# Mutations in a minibinder against ThiS

The target is the bacterial thiamine biosynthesis protein ThiS.

Target sequence: MIIEVNGEKRQLDQPQVLAEAITHWGYQCALIAVAHNDEFVPRSRYAATPLQDGDRLEIVAPMQGG

Starting binder sequence: MSYIERIKNALKNLKKDGLIVSSEAVKDGGSITITVEFPDGTVLNLVAQKASKGVKPSLATLILDDDITEDDIKDFIMVVYATAKRKAQ

Here is the predicted structure of the unmutated complex.
Amino acid sequence: MIIEVNGEKRQLDQPQVLAEAITHWGYQCALIAVAHNDEFVPRSRYAATPLQDGDRLEIVAPMQGG
Amino acid sequence: MSYIERIKNALKNLKKDGLIVSSEAVKDGGSITITVEFPDGTVLNLVAQKASKGVKPSLATLILDDDITEDDIKDFIMVVYATAKRKAQ
Repeated sequence: MIIEVNGEKRQLDQPQVLAEAITHWGYQCALIAVAHNDEFVPRSRYAATPLQDGDRLEIVAPMQGG
Repeated sequence: MSYIERIKNALKNLKKDGLIVSSEAVKDGGSITITVEFPDGTVLNLVAQKASKGVKPSLATLILDDDITEDDIKDFIMVVYATAKRKAQ
């Protein structure tokens, strides 16, 4: 499936939840903030947020000065 | 701690850290209206409300649940800001 991350397309080989994708792409969950399809996702819900083909993610690192 | 108190604490921390220059949080019926000004002059008008009525949040809406933390609120504000800046380029 294809996911848009910060305006750029990325591929996932199989269905997974946000937490798994974040780890797969090498992000550190404690250092980022995420919006999924224009909805903020608190960190406690990453493991309960399924991803679908064509989903859009905004992933930012606010604690690293911007 | 109430939601408005958590929101106000998050805003105070963002201001203390120099990430925002001004803010206001006002209870408006069943929701909380948040206005935030960033050092670059960007102003965000945000809404925090509980999940109900089947209405999905937009980027400018924070869904409040019992587990929402001050850090979550800070992260919400910063992801909205960063998204707005990216889309404006």

Every structure and binding effect described here is a computational prediction, not a measurement.

## Step 1: D75L, T83H and R86Y

The variant carrying D75L, T83H and R86Y is predicted to bind far less strongly than its parent, the starting design. All three positions lie on binder helix 2. In the parent, Asp75 rests against target Ala33 and Phe40 and forms a salt bridge with Arg43. Binder Thr83 touches target Glu58, while binder Arg86 pairs with that glutamate and lies against target Asn6.

The variant cannot be placed reliably on the target. Removing two salt bridges is a plausible cause, and the parent is kept.

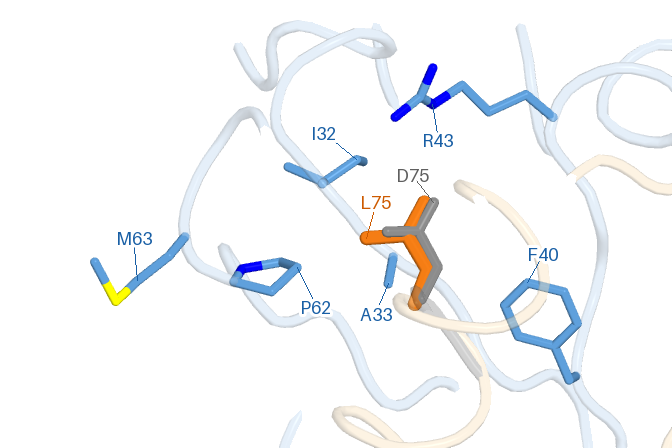
D75L, with the old side chain in gray, the new one in orange, and target residues including Ala33, Phe40 and Arg43 in blue. The close-ups each come from a single predicted structure, whose polar contacts are dashed; the text counts only contacts that most of the models share.

## Step 2: D72T and D75A

For D72T with D75A, the prediction is reduced binding. On helix 2, Thr72 meets target Phe40 as Asp72 does, and Ala75 still touches target Ala33 and Phe40. Alanine cannot pair with target Arg43, however, and amid small packing changes the bridge from binder Asp65 to target Arg45 also disappears. The remaining packing apparently cannot make up for those charge pairs, and both mutations are dropped.

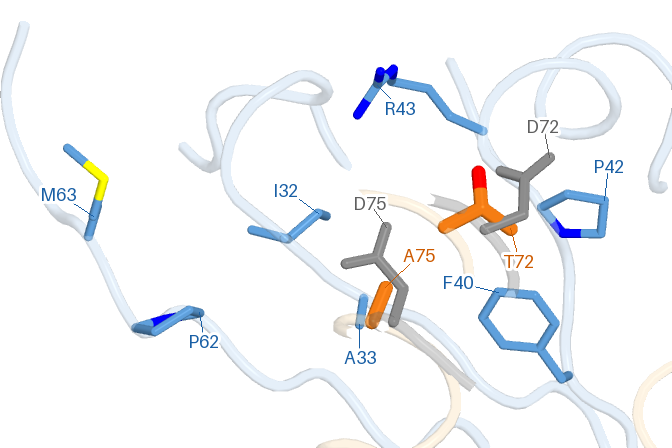
D75A and D72T, shown with target Ala33, Phe40, Pro42 and Arg43.

## Step 3: D75P and F76L

D75P with F76L yields a binder predicted to grip the target less firmly than the parent, which stays. Both new residues still touch target Phe40, but the bridge to target Arg43 is lost, even as binder Asp67 gains one to target Arg45. Proline may also strain helix 2, and leucine offers no aromatic ring.

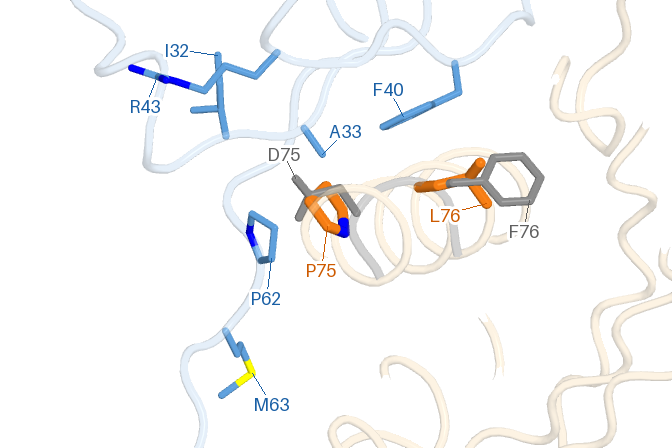
D75P and F76L near target Ala33, Phe40 and Arg43.

## Step 4: P57S and D72E

One would expect the P57S, D72E variant to bind more weakly than the parent, so it is set aside. In a binder loop, Ser57 preserves the proline's contact with target Glu39. The longer Glu72 only grazes target Phe40 and Pro42, and binder Asp65 loses its bridge to target Arg45. Poorer fit at position 72 or a more flexible loop could be responsible.

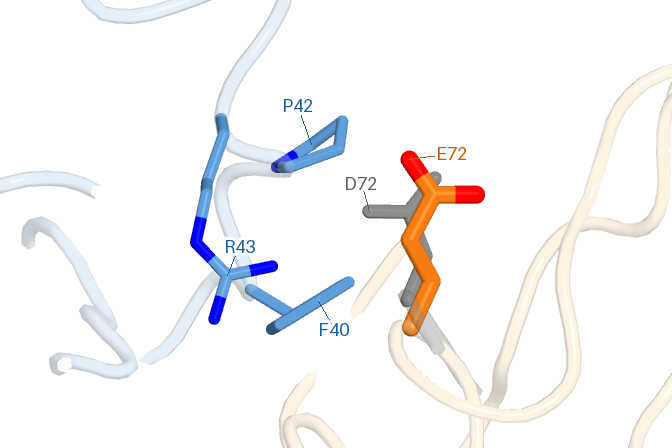
D72E beside target Phe40, Pro42 and Arg43.

## Step 5: L62P, F76L and M78D

Against the parent, L62P, F76L and M78D are predicted to leave a much poorer binder, and none is retained. In the parent, Leu62 on strand 4 and Phe76 both lean on target Phe40, while Met78 on helix 2 covers target Pro62. The variant has no dependable modelled complex. Proline may disrupt the strand, and aspartate puts a charge where there was nonpolar packing.

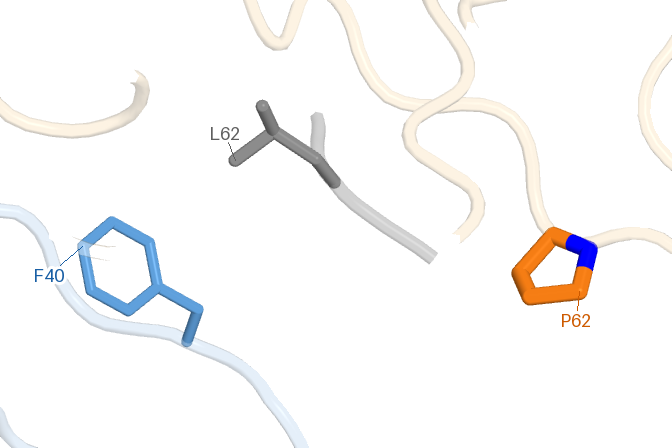
L62P near target Phe40, with the variant overlaid on the parent's pose.

## Step 6: K56E, F76S and R86Q

With K56E, F76S and R86Q, the modelled complex is likely far looser than the parent's. Binder loop position 56 makes no lasting target contact in either form. Ser76 still reaches target Phe40 but offers little nonpolar surface, and binder Leu62 loses touch with that ring. Gln86 hydrogen-bonds to the backbone of target Asn6 but lacks the charge to pair with Glu58. Both sites may contribute, and the parent stands.

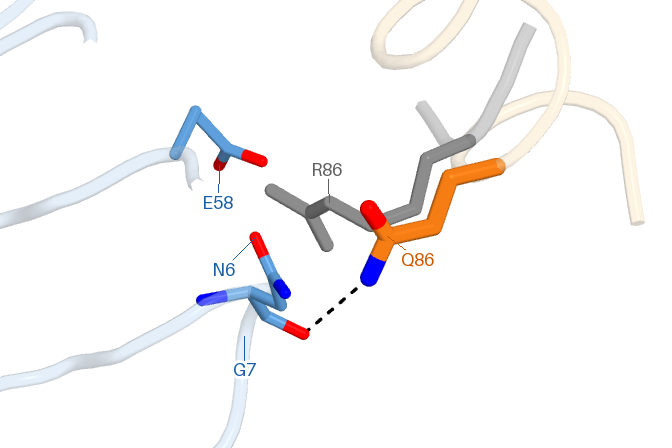
R86Q with target Asn6, Gly7 and Glu58.

## Step 7: F76L and K87F

The F76L, K87F variant is computed to bind less strongly than the parent and is discarded. Leu76 touches target Phe40, yet binder Leu62 again loses that contact, suggesting that Phe76 helps organize this hydrophobic cluster. Near the end of helix 2, Lys87 brushes target Asp38, whereas Phe87 finds no consistent partner.

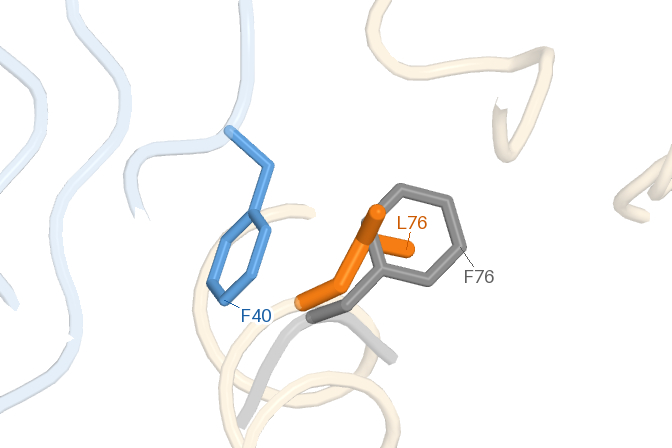
F76L next to target Phe40.

## Step 8: L59F, D65T and M78I

For L59F, D65T and M78I, the prediction is essentially no change in binding, and the parent remains. Like leucine, Phe59 in the binder loop lies against target Asp38 and shares a backbone hydrogen bond with it, which needs no particular side chain. Ile78 preserves the contact with target Pro62. Thr65, also in a loop, gives up the bridge to target Arg45, so that pair may be dispensable unless the other mutations compensate.

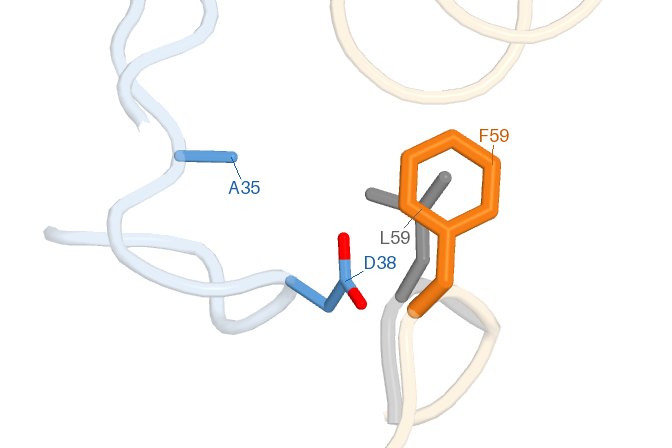
L59F with target Ala35 and Asp38.

## Step 9: S58T and D72I

S58T with D72I yields a binder expected to hold the target less firmly than the parent, and neither is kept. Binder loop residue 58 only skims target Asp38 before and after, and Ile72 maintains the contact with target Phe40. The contacts do not explain this loss.

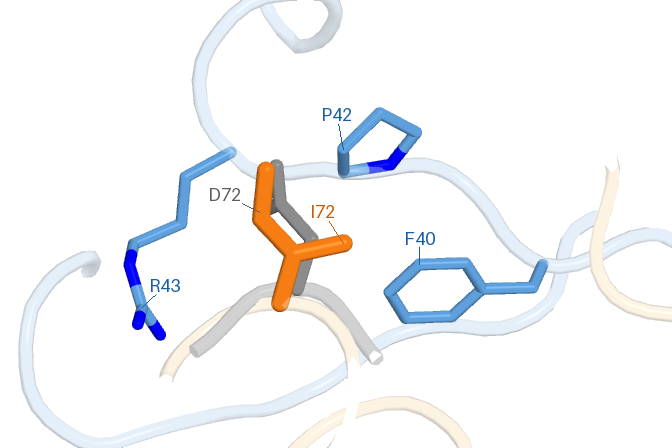
D72I near target Phe40, Pro42 and Arg43.

## Step 10: V79A and R86Q

One would expect the V79A, R86Q variant to bind far more weakly than the parent, which is retained. Val79 on helix 2 sits against target strand residues Ala33, Glu58 and Val60, whereas the smaller Ala79 touches target Phe40 instead. Gln86 loses the arginine's contacts with target Asn6 and Glu58. The binder shifts, its Asp72 leaving target Phe40 and its Asp75 leaving target Ala33, so one or both original residues probably help seat the helix.

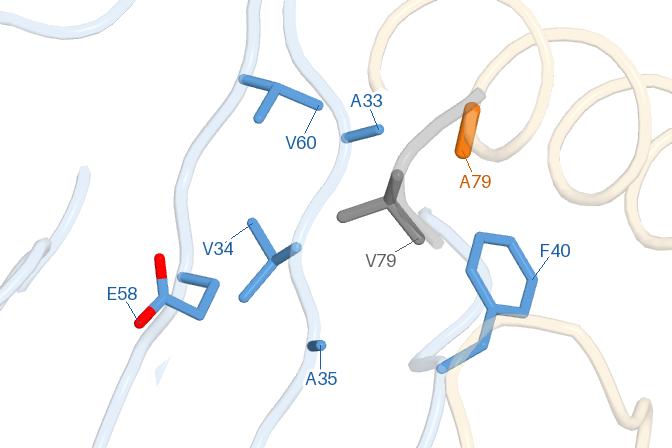
V79A among target Ala33, Ala35, Phe40, Glu58 and Val60.

## Step 11: I68V and R86H

Against the parent, I68V and R86H are predicted to give a poorer binder, and both are dropped. Binder loop residue 68 has no stable target contact either way. His86 still lies against target Asn6 but, being shorter and mostly neutral, forms no salt bridge with Glu58. That loss is the likelier cause.

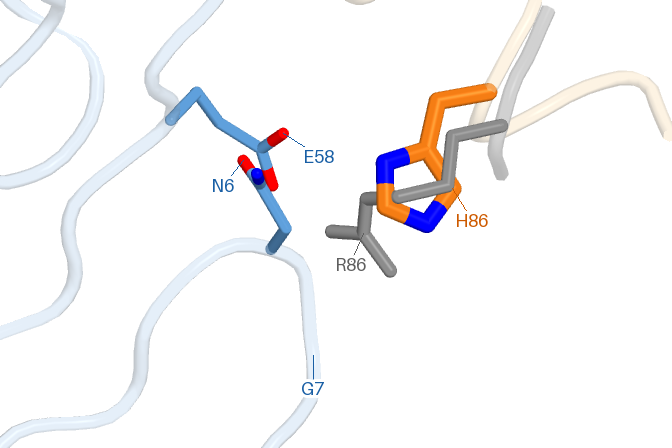
R86H beside target Asn6, Gly7 and Glu58.

## Step 12: D75T and K87G

The complex bearing D75T and K87G is predicted to be much looser than the parent's, so the parent stays. No trustworthy binding arrangement emerges. Threonine removes the charge facing target Arg43, and glycine may fray the end of helix 2.

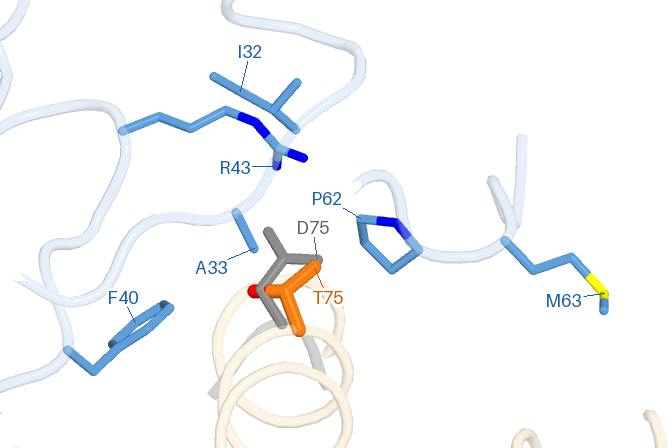
D75T with target Ala33, Phe40 and Arg43.

## Step 13: I63K and K87R

The I63K, K87R variant is predicted to bind more strongly and becomes the parent. On strand 4, Ile63 has no regular target partner, but Lys63 forms a salt bridge with target Glu39. Where Lys87 only brushes target Asp38, Arg87 bridges to both Asp38 and Glu58 with its broad guanidinium group. Together the new pairs appear to outweigh repulsion from nearby target Arg56.

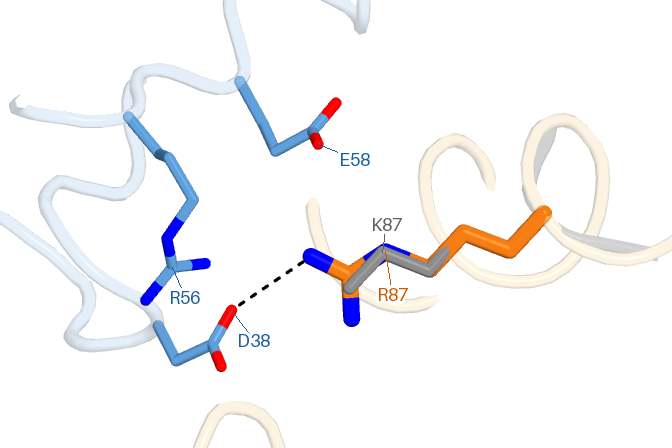
K87R among target Asp38, Arg56 and Glu58.

## Step 14: D65Q and A82Y

For D65Q with A82Y, the prediction is enhanced binding, and both carry forward. Gln65 exchanges the salt bridge to target Arg45 for a hydrogen bond. On helix 2, Tyr82 meets target Val60 as alanine does, but its ring may bury more surface. Neither mutation is tried alone, so the credit cannot be divided.

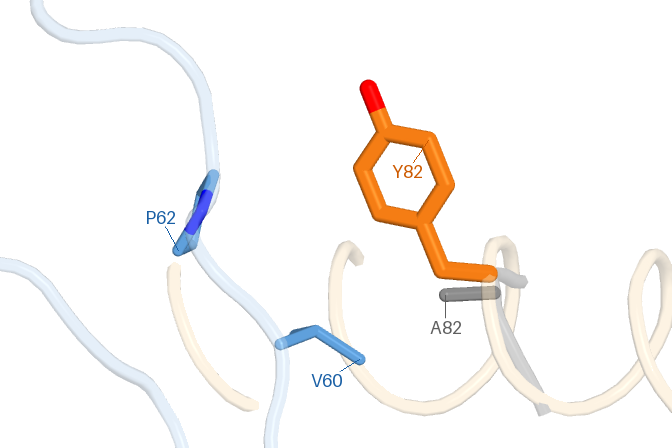
A82Y near target Val60 and Pro62.

## Step 15: Q65E and R86L

Q65E with R86L yields a binder predicted to grip far less firmly than the parent, which stands. Glu65 restores a salt bridge to target Arg45. Leu86, however, scarcely reaches target Glu58, forfeiting the arginine's bridge there along with its packing and backbone hydrogen bond at target Asn6. These losses seem to dominate, consistent with every other variant that replaces Arg86.

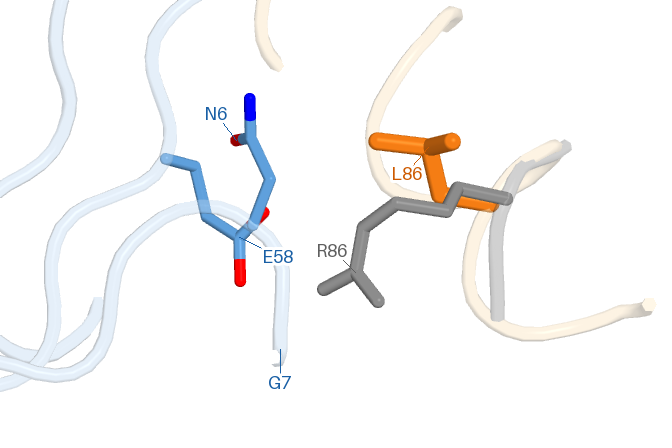
R86L with target Asn6, Gly7 and Glu58.

## Step 16: L19K, S58A and E70I

One would expect the L19K, S58A, E70I variant to bind more tightly than the parent, and all three are adopted. Binder loop residue Leu19 rests on target Met63, whereas Lys19 only grazes target Pro62, Met63 and Gly65. Ala58 skims target Asp38 as serine does, and position 70 on helix 2 still has no persistent target contact. Binder Leu59 regains packing against target Asp38, but the contacts otherwise explain little of the gain.

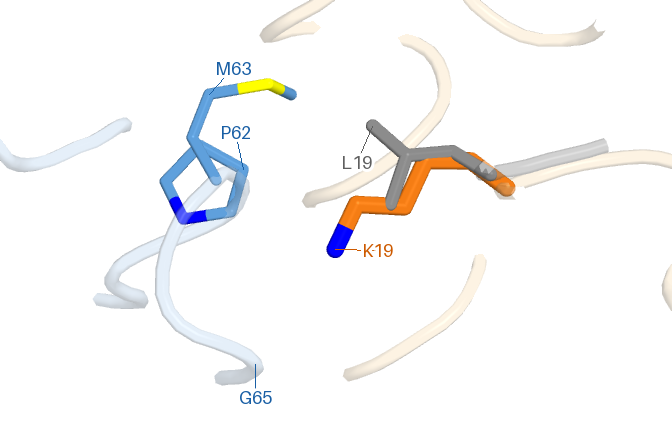
L19K near target Pro62, Met63 and Gly65.

## The resulting design

The best design combines L19K, S58A, I63K, D65Q, E70I, A82Y and K87R. It is predicted to bind far better than the start, with a confidently modelled interface.

Final binder sequence: MSYIERIKNALKNLKKDGKIVSSEAVKDGGSITITVEFPDGTVLNLVAQKASKGVKPALATLKLQDDITIDDIKDFIMVVYYTAKRRAQ

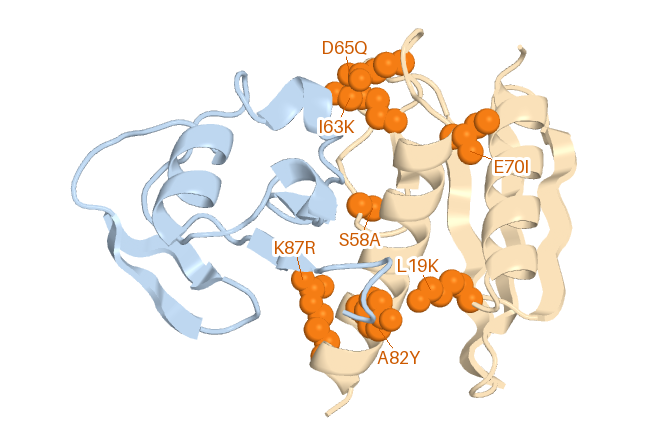
The whole final complex, with the target in pale blue, the binder in pale orange and side chains that differ from the start as orange spheres.

## What ThiS wants from a binder

The predictions favor a hydrophobic core bordered by complementary charges, although each residue's role is inferred from combined mutations. In the core, they favor binder Leu62 and Phe76 against target Phe40, and binder Val79 against target Ala33 and Val60. Nonpolar Met78 or Ile78 suits target Pro62, and there is room for Tyr82 over target Val60, Gly65 and Gly66.

Around the core, they favor binder Asp75 facing target Arg43, Lys63 facing Glu39, Arg86 engaging Asn6 and Glu58, and Arg87 spanning Asp38 and Glu58. Binder positions 59 and 65 appear more tolerant.

The predictions argue against replacing binder Asp72, shrinking Phe76 or Val79, or putting proline in the contacting helix or strand. Most consistently, they disfavor removing the charge from Asp75 or Arg86.